User: Which surface does a 77-residue minibinder cover on this HTH merR-type domain-containing protein from Eubacteriales?

Target: MITVAATKDFDTAIILTKDYLKQLQQERNHAEEAIEIVKTILAGNESENTQCLKRKEVSEILEISMDALRNWEMNGLLTVKRKDNGYRVYTDGDIQRLKIIRSLRCANYSLEAILRLLQQLSKNPDTDIRVALNTPKQTDDIISVCDRLIVSLLSAERNANTLLQMLKEMQIKFL

Starting binder: TEEERRRMRERMREIFRRWERKMRGVSPEAREMFEKLMKQAKDLFSFPESGDDDDFGFLRERLFEILDLILDFFAKL

Backbone model:
Amino acid sequence: MITVAATKDFDTAIILTKDYLKQLQQERNHAEEAIEIVKTILAGNESENTQCLKRKEVSEILEISMDALRNWEMNGLLTVKRKDNGYRVYTDGDIQRLKIIRSLRCANYSLEAILRLLQQLSKNPDTDIRVALNTPKQTDDIISVCDRLIVSLLSAERNANTLLQMLKEMQIKFL
Amino acid sequence: TEEERRRMRERMREIFRRWERKMRGVSPEAREMFEKLMKQAKDLFSFPESGDDDDFGFLRERLFEILDLILDFFAKL
């Protein structure tokens, strides 16, 4: 009754559901890491800038596309330094900032909204004059955004696990 | 934006219409299982997406791919 083609589609759906679940868990881990980074920055315990990474290395390590990195830089979310030979170098502080941006994008914030949120990490009030004119008094903080994202991801993880179990039950019942 | 959300709702309605059409030919037992799966899938669609550009849209596309495969399996029962 069940064809080889139907069995293959079913096995593929299980594999893709497992992969989707892993991706949700990864994004939750990213959001938890972003919260810890923000706490560290606000406590004044900054890491040393010992790394000098190229854009491709950053893209691979953070799993952020080269196009996304370029787009974020062009929109002012990150200012990347250059070596004497013109190469872009990303420091430890740049990596921490990118990890925060990544989770805020996952939470569906626009680049402009992210730029405003990132001002909460600034210690230099002279850079805030344009932002102060445009910032609503009731702006969310970064930790609260990440906390809400984590709650949503946990709900999605539970639903993905339920879907996976239902697929396994169907496999037993119909195969 | 509102226009992007409208496009998303239309896309979801089209997917669900296609599902209903395919389910007309299956047994009542298979239909009950599909309805349970569809409820769980609707809960997954409520997951907040990253923006409408391509940064994190792959999560939404992966979910649509999974749902299409499940539907094709049921249509072959």

Model: The site is mostly helical, taking in target residues from Met1 to Glu27, Arg102 to Asn108, and Leu149 to Leu175. The starting binder has no reliable placement there. All structures and outcomes here are model predictions, plausible but untested. Each step mutates the parent, the best binder so far.

User: What do Gln40Tyr, Leu44Trp, Gly51Thr and Arg62Asp do together?

Model: Predicted binding is weaker, so the start remains the parent. Neither version docks convincingly, leaving no contacts to explain the difference.

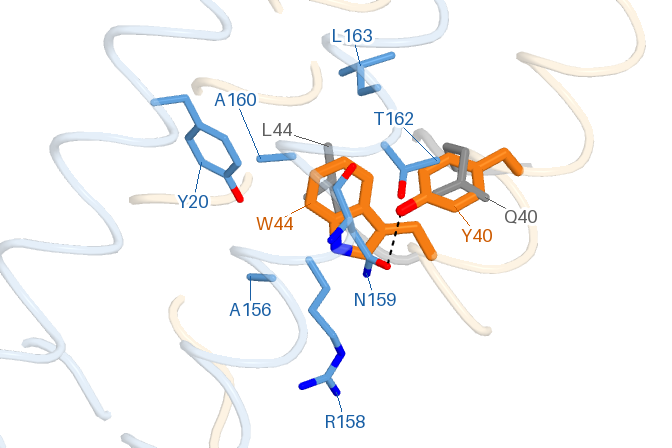
Gln40Tyr and Leu44Trp near target Tyr20, Asn159 and Leu163, with old side chains gray, new ones orange and target residues blue. Throughout, dashed lines are the polar contacts of just the one model drawn; the discussion ignores those that don't recur across predictions.

User: What about Asp55Met, in helix 3?

Model: This is a better predicted binder and becomes the parent. A credible pose appears, with Met55 against target Arg105. Methionine probably suits the nonpolar stem of that arginine.

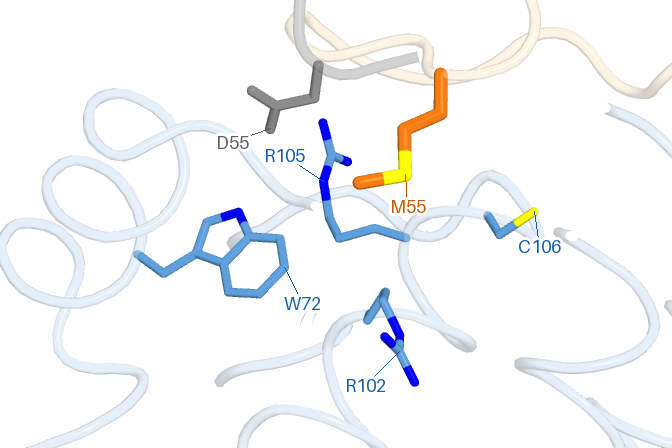
Asp55Met near target Arg102, Arg105 and Cys106, with the old binder laid onto the new pose.

User: And Leu37Arg with Phe73Asp?

Model: Predicted binding is far weaker, and both are dropped. In the parent, Leu37 in helix 2 meets target Leu163, Met166 and Met170, while Phe73 in helix 3 covers target Ile2, Ala6, Phe10 and Phe174. The mutant has no dependable pose. Charges likely suit these oily patches badly, though neither mutation can be blamed alone.

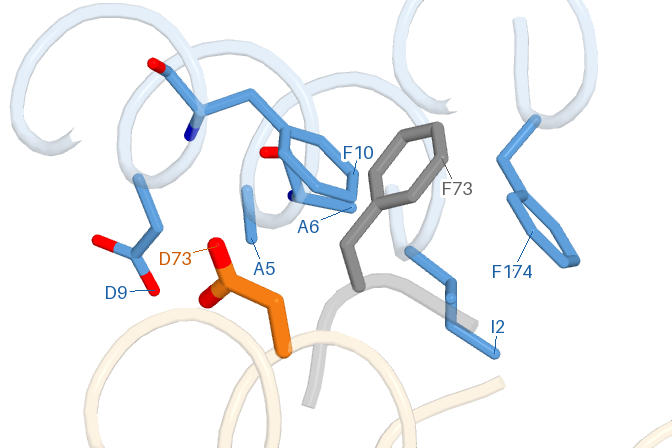
Phe73Asp near target Ile2, Ala6, Phe10 and Phe174.

User: How does Asp52Asn fare, in the loop before helix 3?

Model: It gives stronger predicted binding and is kept. Aspartate only grazes target Arg105, whereas asparagine, whose amide can donate a hydrogen bond, bonds to the backbone of target Cys106. Binder Asp54 also gains a salt bridge to Arg105, and Gln40 a hydrogen bond to the backbone of target Asn159. The loop seems better seated, although Leu37 and Phe56 lose some packing.

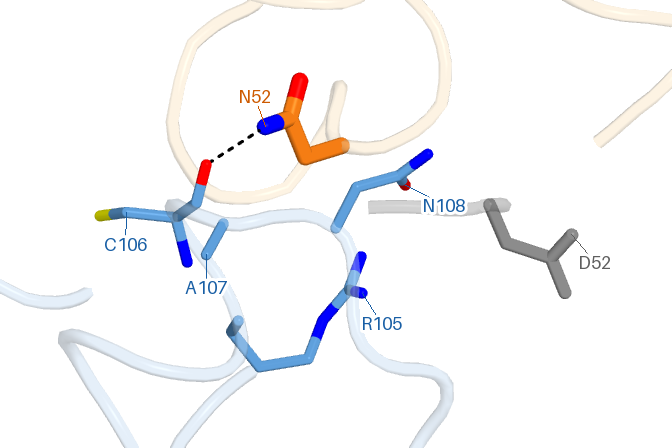
Asp52Asn near target Arg105 and Cys106, with the old binder laid onto the new pose.

User: Suppose we combine Phe47Tyr, Glu49Val, Arg62Asp and Phe73Ile.

Model: The result is a poorer predicted binder, so the parent stays. Tyr47 loses phenylalanine's contacts with target Leu24, Leu149 and Leu153, perhaps because a hydroxyl fits poorly among leucines. Val49 gives up a hydrogen bond to target Asn108. Asp62 loses arginine's packing and its salt bridge to target Asp19, and the smaller Ile73 reaches only target Asp9 and Phe10. Any of these could contribute.

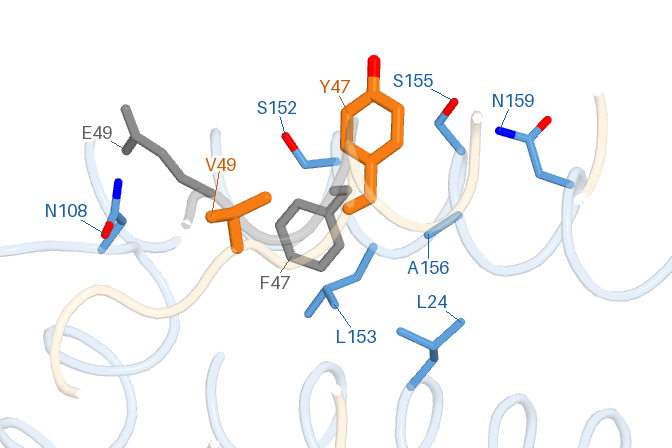
Phe47Tyr and Glu49Val near target Leu24, Asn108 and Leu153.

User: What happens with Asp72Arg, in helix 3?

Model: Predicted binding weakens, and the mutation is set aside. Arginine turns a like-charge encounter with target Asp9 into a salt bridge, but binder Phe47, Phe56 and Phe73 lose contact with target Leu149, Glu27 and Phe174, respectively. Those losses may outweigh an exposed charge pair.

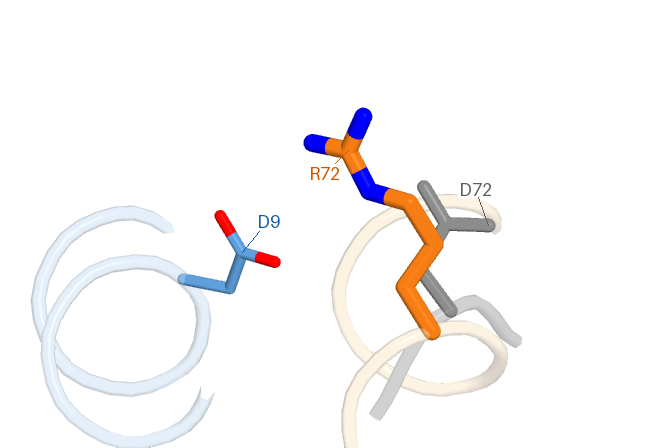
Asp72Arg beside target Asp9.

User: And Arg62Thr with Glu65Arg, on the same helix?

Model: The pair makes a poorer predicted binder and is not kept. Thr62 still touches target Leu16 but loses Tyr20 and the Asp19 salt bridge. Glu65 brushes target Leu16, while Arg65 finds no lasting partner. Binder Asn52 also loses its backbone hydrogen bond, so the cause is hard to isolate.

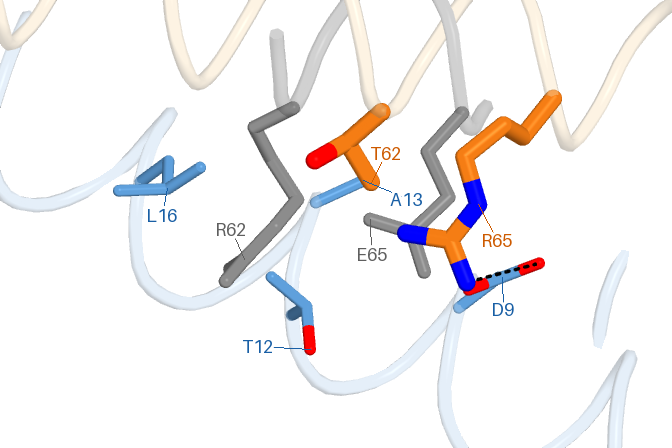
Arg62Thr and Glu65Arg near target Thr12 and Leu16, with the old binder laid onto the new pose.

User: What comes of Leu44Met in helix 2 with Gly51Asn in the loop?

Model: Predicted binding is much weaker, and the parent stands. Met44 retains leucine's contacts with target Tyr20, Asn159 and Ala160 but loses Ala156. Asn51, like glycine, hardly meets the target. Binder Gln40 and Asn52 lose their hydrogen bonds, which may matter more than the small local changes.

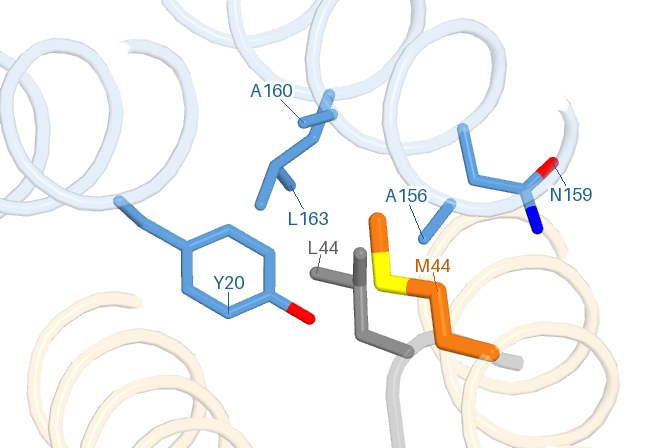
Leu44Met near target Tyr20, Ala156, Asn159 and Ala160.

User: How about Glu65Gln and Phe74His?

Model: This is a far poorer predicted binder, and both are discarded. No trustworthy pose remains. The parent's Glu65 only skims target Leu16, but Phe74 rests against target Met170. The more polar histidine is therefore a plausible culprit, though it is not tested alone.

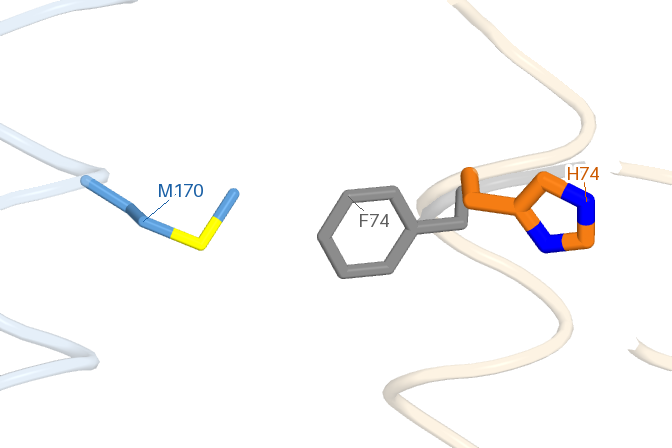
Phe74His beside target Met170.

User: And Leu44Phe with Arg62His?

Model: Predicted binding becomes far weaker, so neither carries forward. The model can no longer place the binder with confidence. A rigid ring may crowd leucine's niche between target Tyr20 and Ala160, and histidine may not replace arginine's contacts with target Leu16, Asp19 and Tyr20.

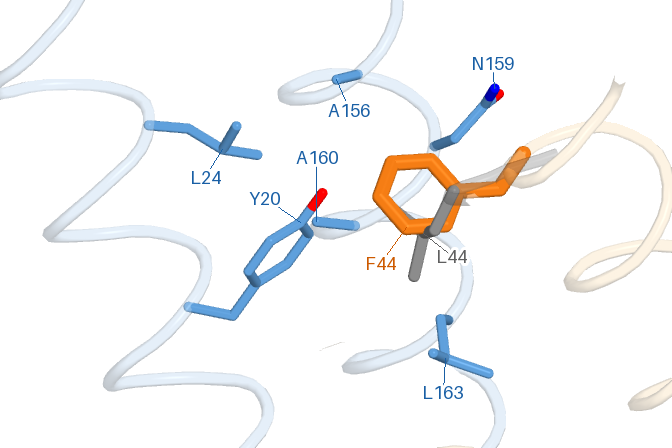
Leu44Phe near target Tyr20, Ala156 and Ala160.

User: What does Leu69Tyr do, in helix 3?

Model: It yields a poorer predicted binder, and leucine stays. Tyrosine keeps the contacts with target Asp9, Thr12 and Ala13 and adds Leu16. However, binder Asn52 loses its hydrogen bond and Asp54 its salt bridge, suggesting that the bulkier ring nudges the binder out of position.

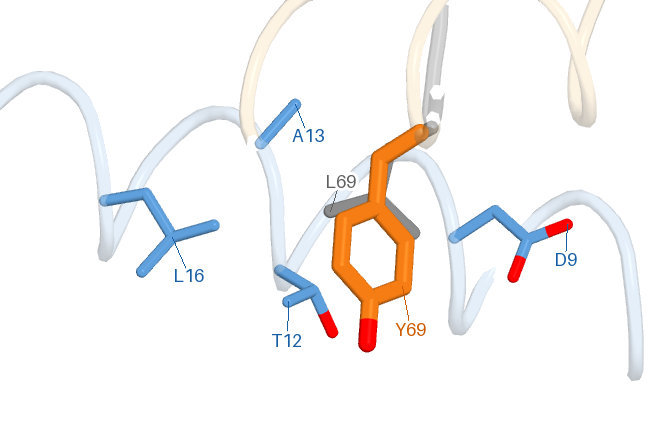
Leu69Tyr near target Asp9, Thr12, Ala13 and Leu16.

User: And Leu37Met on its own?

Model: Predicted binding is much weaker, and the parent is unchanged. Methionine touches target Met166, Leu167 and Met170, as leucine does, and adds Leu163, so local contacts do not explain the drop. The hydrogen bonds lost by binder Gln40 and Asn52 may contribute.

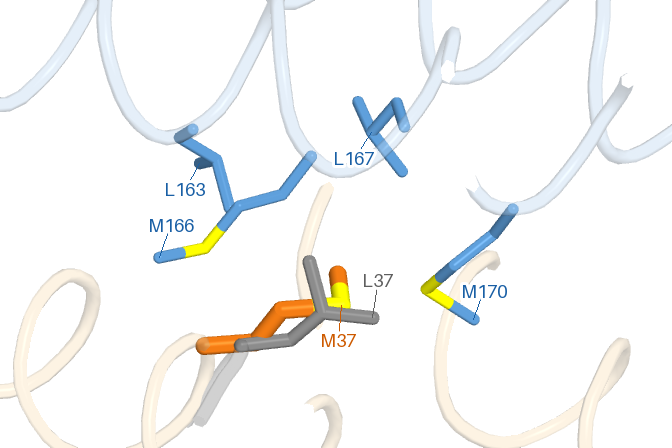
Leu37Met near target Leu163, Met166, Leu167 and Met170.

User: What about Glu29Asp, early in helix 2?

Model: A far poorer predicted binder results, so it is dropped. Glutamate forms a salt bridge with target Lys173, which the shorter aspartate scarcely reaches. Binder Phe47, Asn52 and Lys76 also lose contacts. Aspartate is less suited to helices, so the effect may extend beyond the bridge.

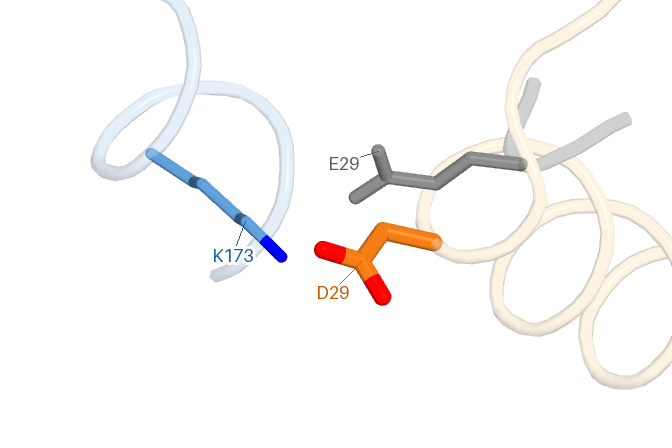
Glu29Asp beside target Lys173.

User: What if Leu44Met, Gly51His, Arg62Thr and Asp72Arg come together?

Model: Predicted binding is stronger, and all four enter the parent. Met44 trades target Ala156 for Leu163, and His51 lightly touches target Cys106, Leu149 and Ser152. Thr62 keeps target Tyr20, while Arg72 pairs with target Asp9. Binder Asn52 loses its Cys106 hydrogen bond despite the improvement. Only His51 is new, the others having appeared in poorer predicted binders, but the gain could belong to the combination.

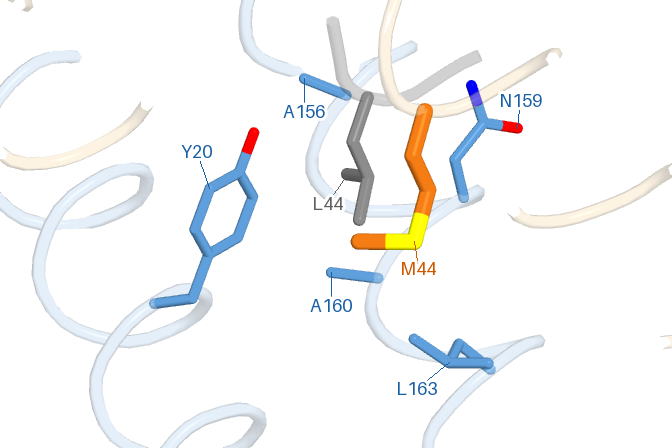
Leu44Met near target Tyr20, Asn159, Ala160 and Leu163.

User: How do Trp19Met and Gln40Leu fare?

Model: They make a better predicted binder and are carried forward. Position 19, in helix 1, has no persistent target contact either way. Leu40 gives up glutamine's hydrogen bond to target Asn159 and its contact with Met166, and lies against Asn159, Thr162 and Leu163. Nonpolar packing may suit that spot, though the mutations are not separated. Binder Asn52 also gains a hydrogen bond to the backbone of target Tyr109.

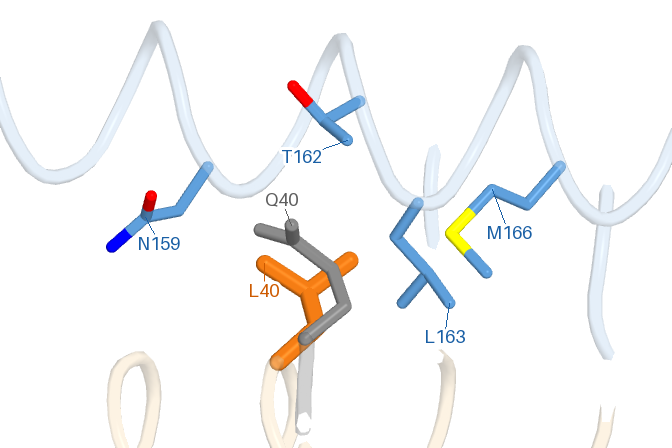
Gln40Leu near target Asn159, Thr162, Leu163 and Met166.

User: And Asp43Glu with Glu65Arg?

Model: Predicted binding is about the same, so the parent is retained. Either acid at 43 just grazes target Asn159, and either side chain at 65 leans on target Leu16. Binder Asn52 loses its Tyr109 hydrogen bond at little apparent cost.

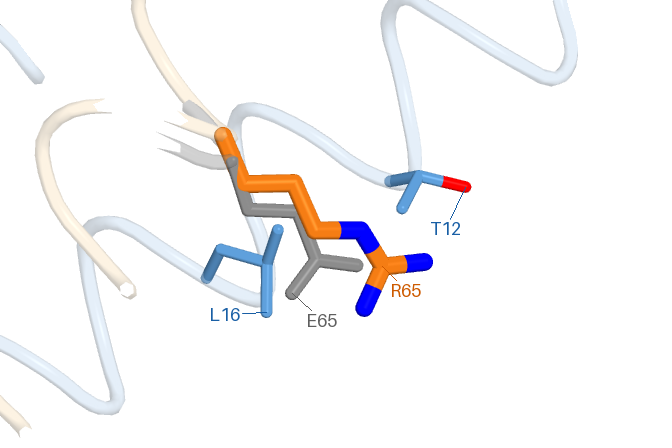
Glu65Arg near target Thr12 and Leu16.

User: What does Leu40Met change?

Model: Predicted binding is weaker, and Leu40 stays. Methionine meets the same target residues, Asn159, Thr162 and Leu163, but binder Ser50 and Asn52 lose hydrogen bonds to target Asn108 and Arg105. The branched, less flexible leucine may hold helix 2 more steadily.

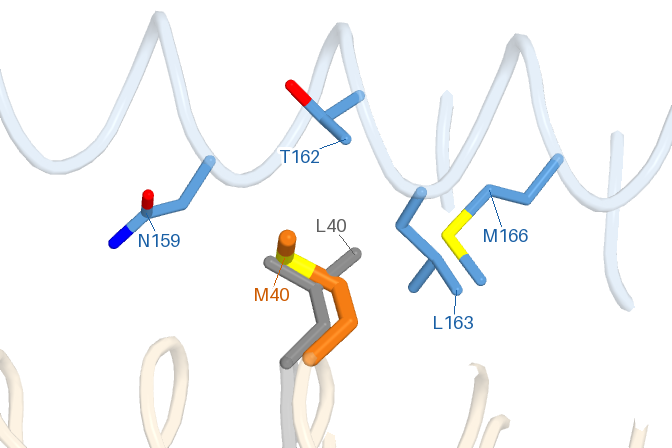
Leu40Met near target Asn159, Thr162 and Leu163.

User: And Glu29Gln with Met33Phe?

Model: This is a better predicted binder and replaces the parent. Gln29 gives up the salt bridge to target Lys173, so that bridge appears dispensable here. Phe33 extends methionine's contact with target Met170 to Met166, both of which binder Leu37 stops touching. Binder Phe73 and Lys76 gain target Ala6, and Leu77 gains Ile2. Aromatic rings sit well against methionines, but the credit belongs to the pair.

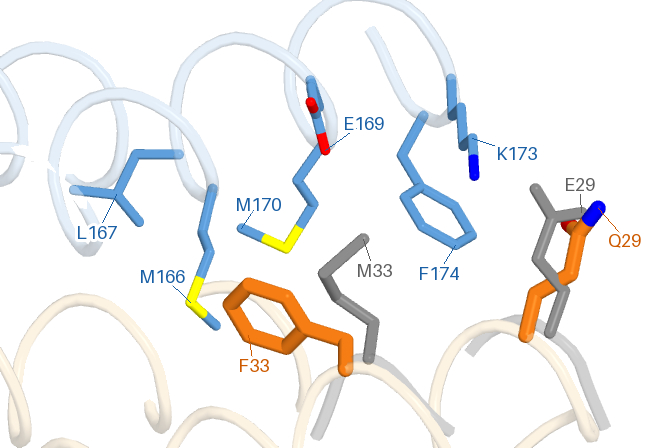
Met33Phe and Glu29Gln near target Met166, Met170, Lys173 and Phe174.

User: Which design is best overall?

Model: That last one, a far better predicted binder than the start, with a confidently modelled interface. It carries Trp19Met, Glu29Gln, Met33Phe, Gln40Leu, Leu44Met, Gly51His, Asp52Asn, Asp55Met, Arg62Thr and Asp72Arg.

Final binder: TEEERRRMRERMREIFRRMERKMRGVSPQAREFFEKLMKLAKDMFSFPESHNDDMFGFLRETLFEILDLILRFFAKL

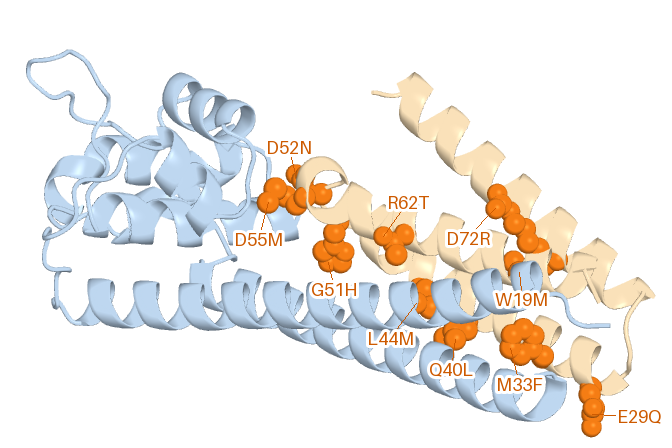
The final complex, with the target pale blue, the binder pale orange and side chains that differ from the start as orange spheres.

User: So what does this target want from a binder?

Model: The predictions favor a largely nonpolar face across two helices. On binder helix 2, that means an aromatic Phe33 at target Met166 and Met170, a branched Leu40 and an aliphatic Met44 around target Leu163, and Phe47 among target Leu24 and Leu153. On helix 3, Leu59, Ile66 and Leu69 line the target stretch from Asp9 to Leu24, while Phe73 covers target Phe10 and Phe174, and Phe74 meets Met170.

Near target Arg105 and Cys106, they favor neutral residues over aspartates: a hydrogen-bonding amide at binder position 52 and methionine at 55. These are the two gains traced to single mutations.

They disfavor aspartate at binder position 29, methionine at 37 or 40, and tyrosine at 69. Less certainly, they also disfavor rings at 44 and polar or charged replacements at 37, 73 and 74. An added contact or salt bridge is not enough by itself, since predicted binding can weaken when the rest of the interface loosens.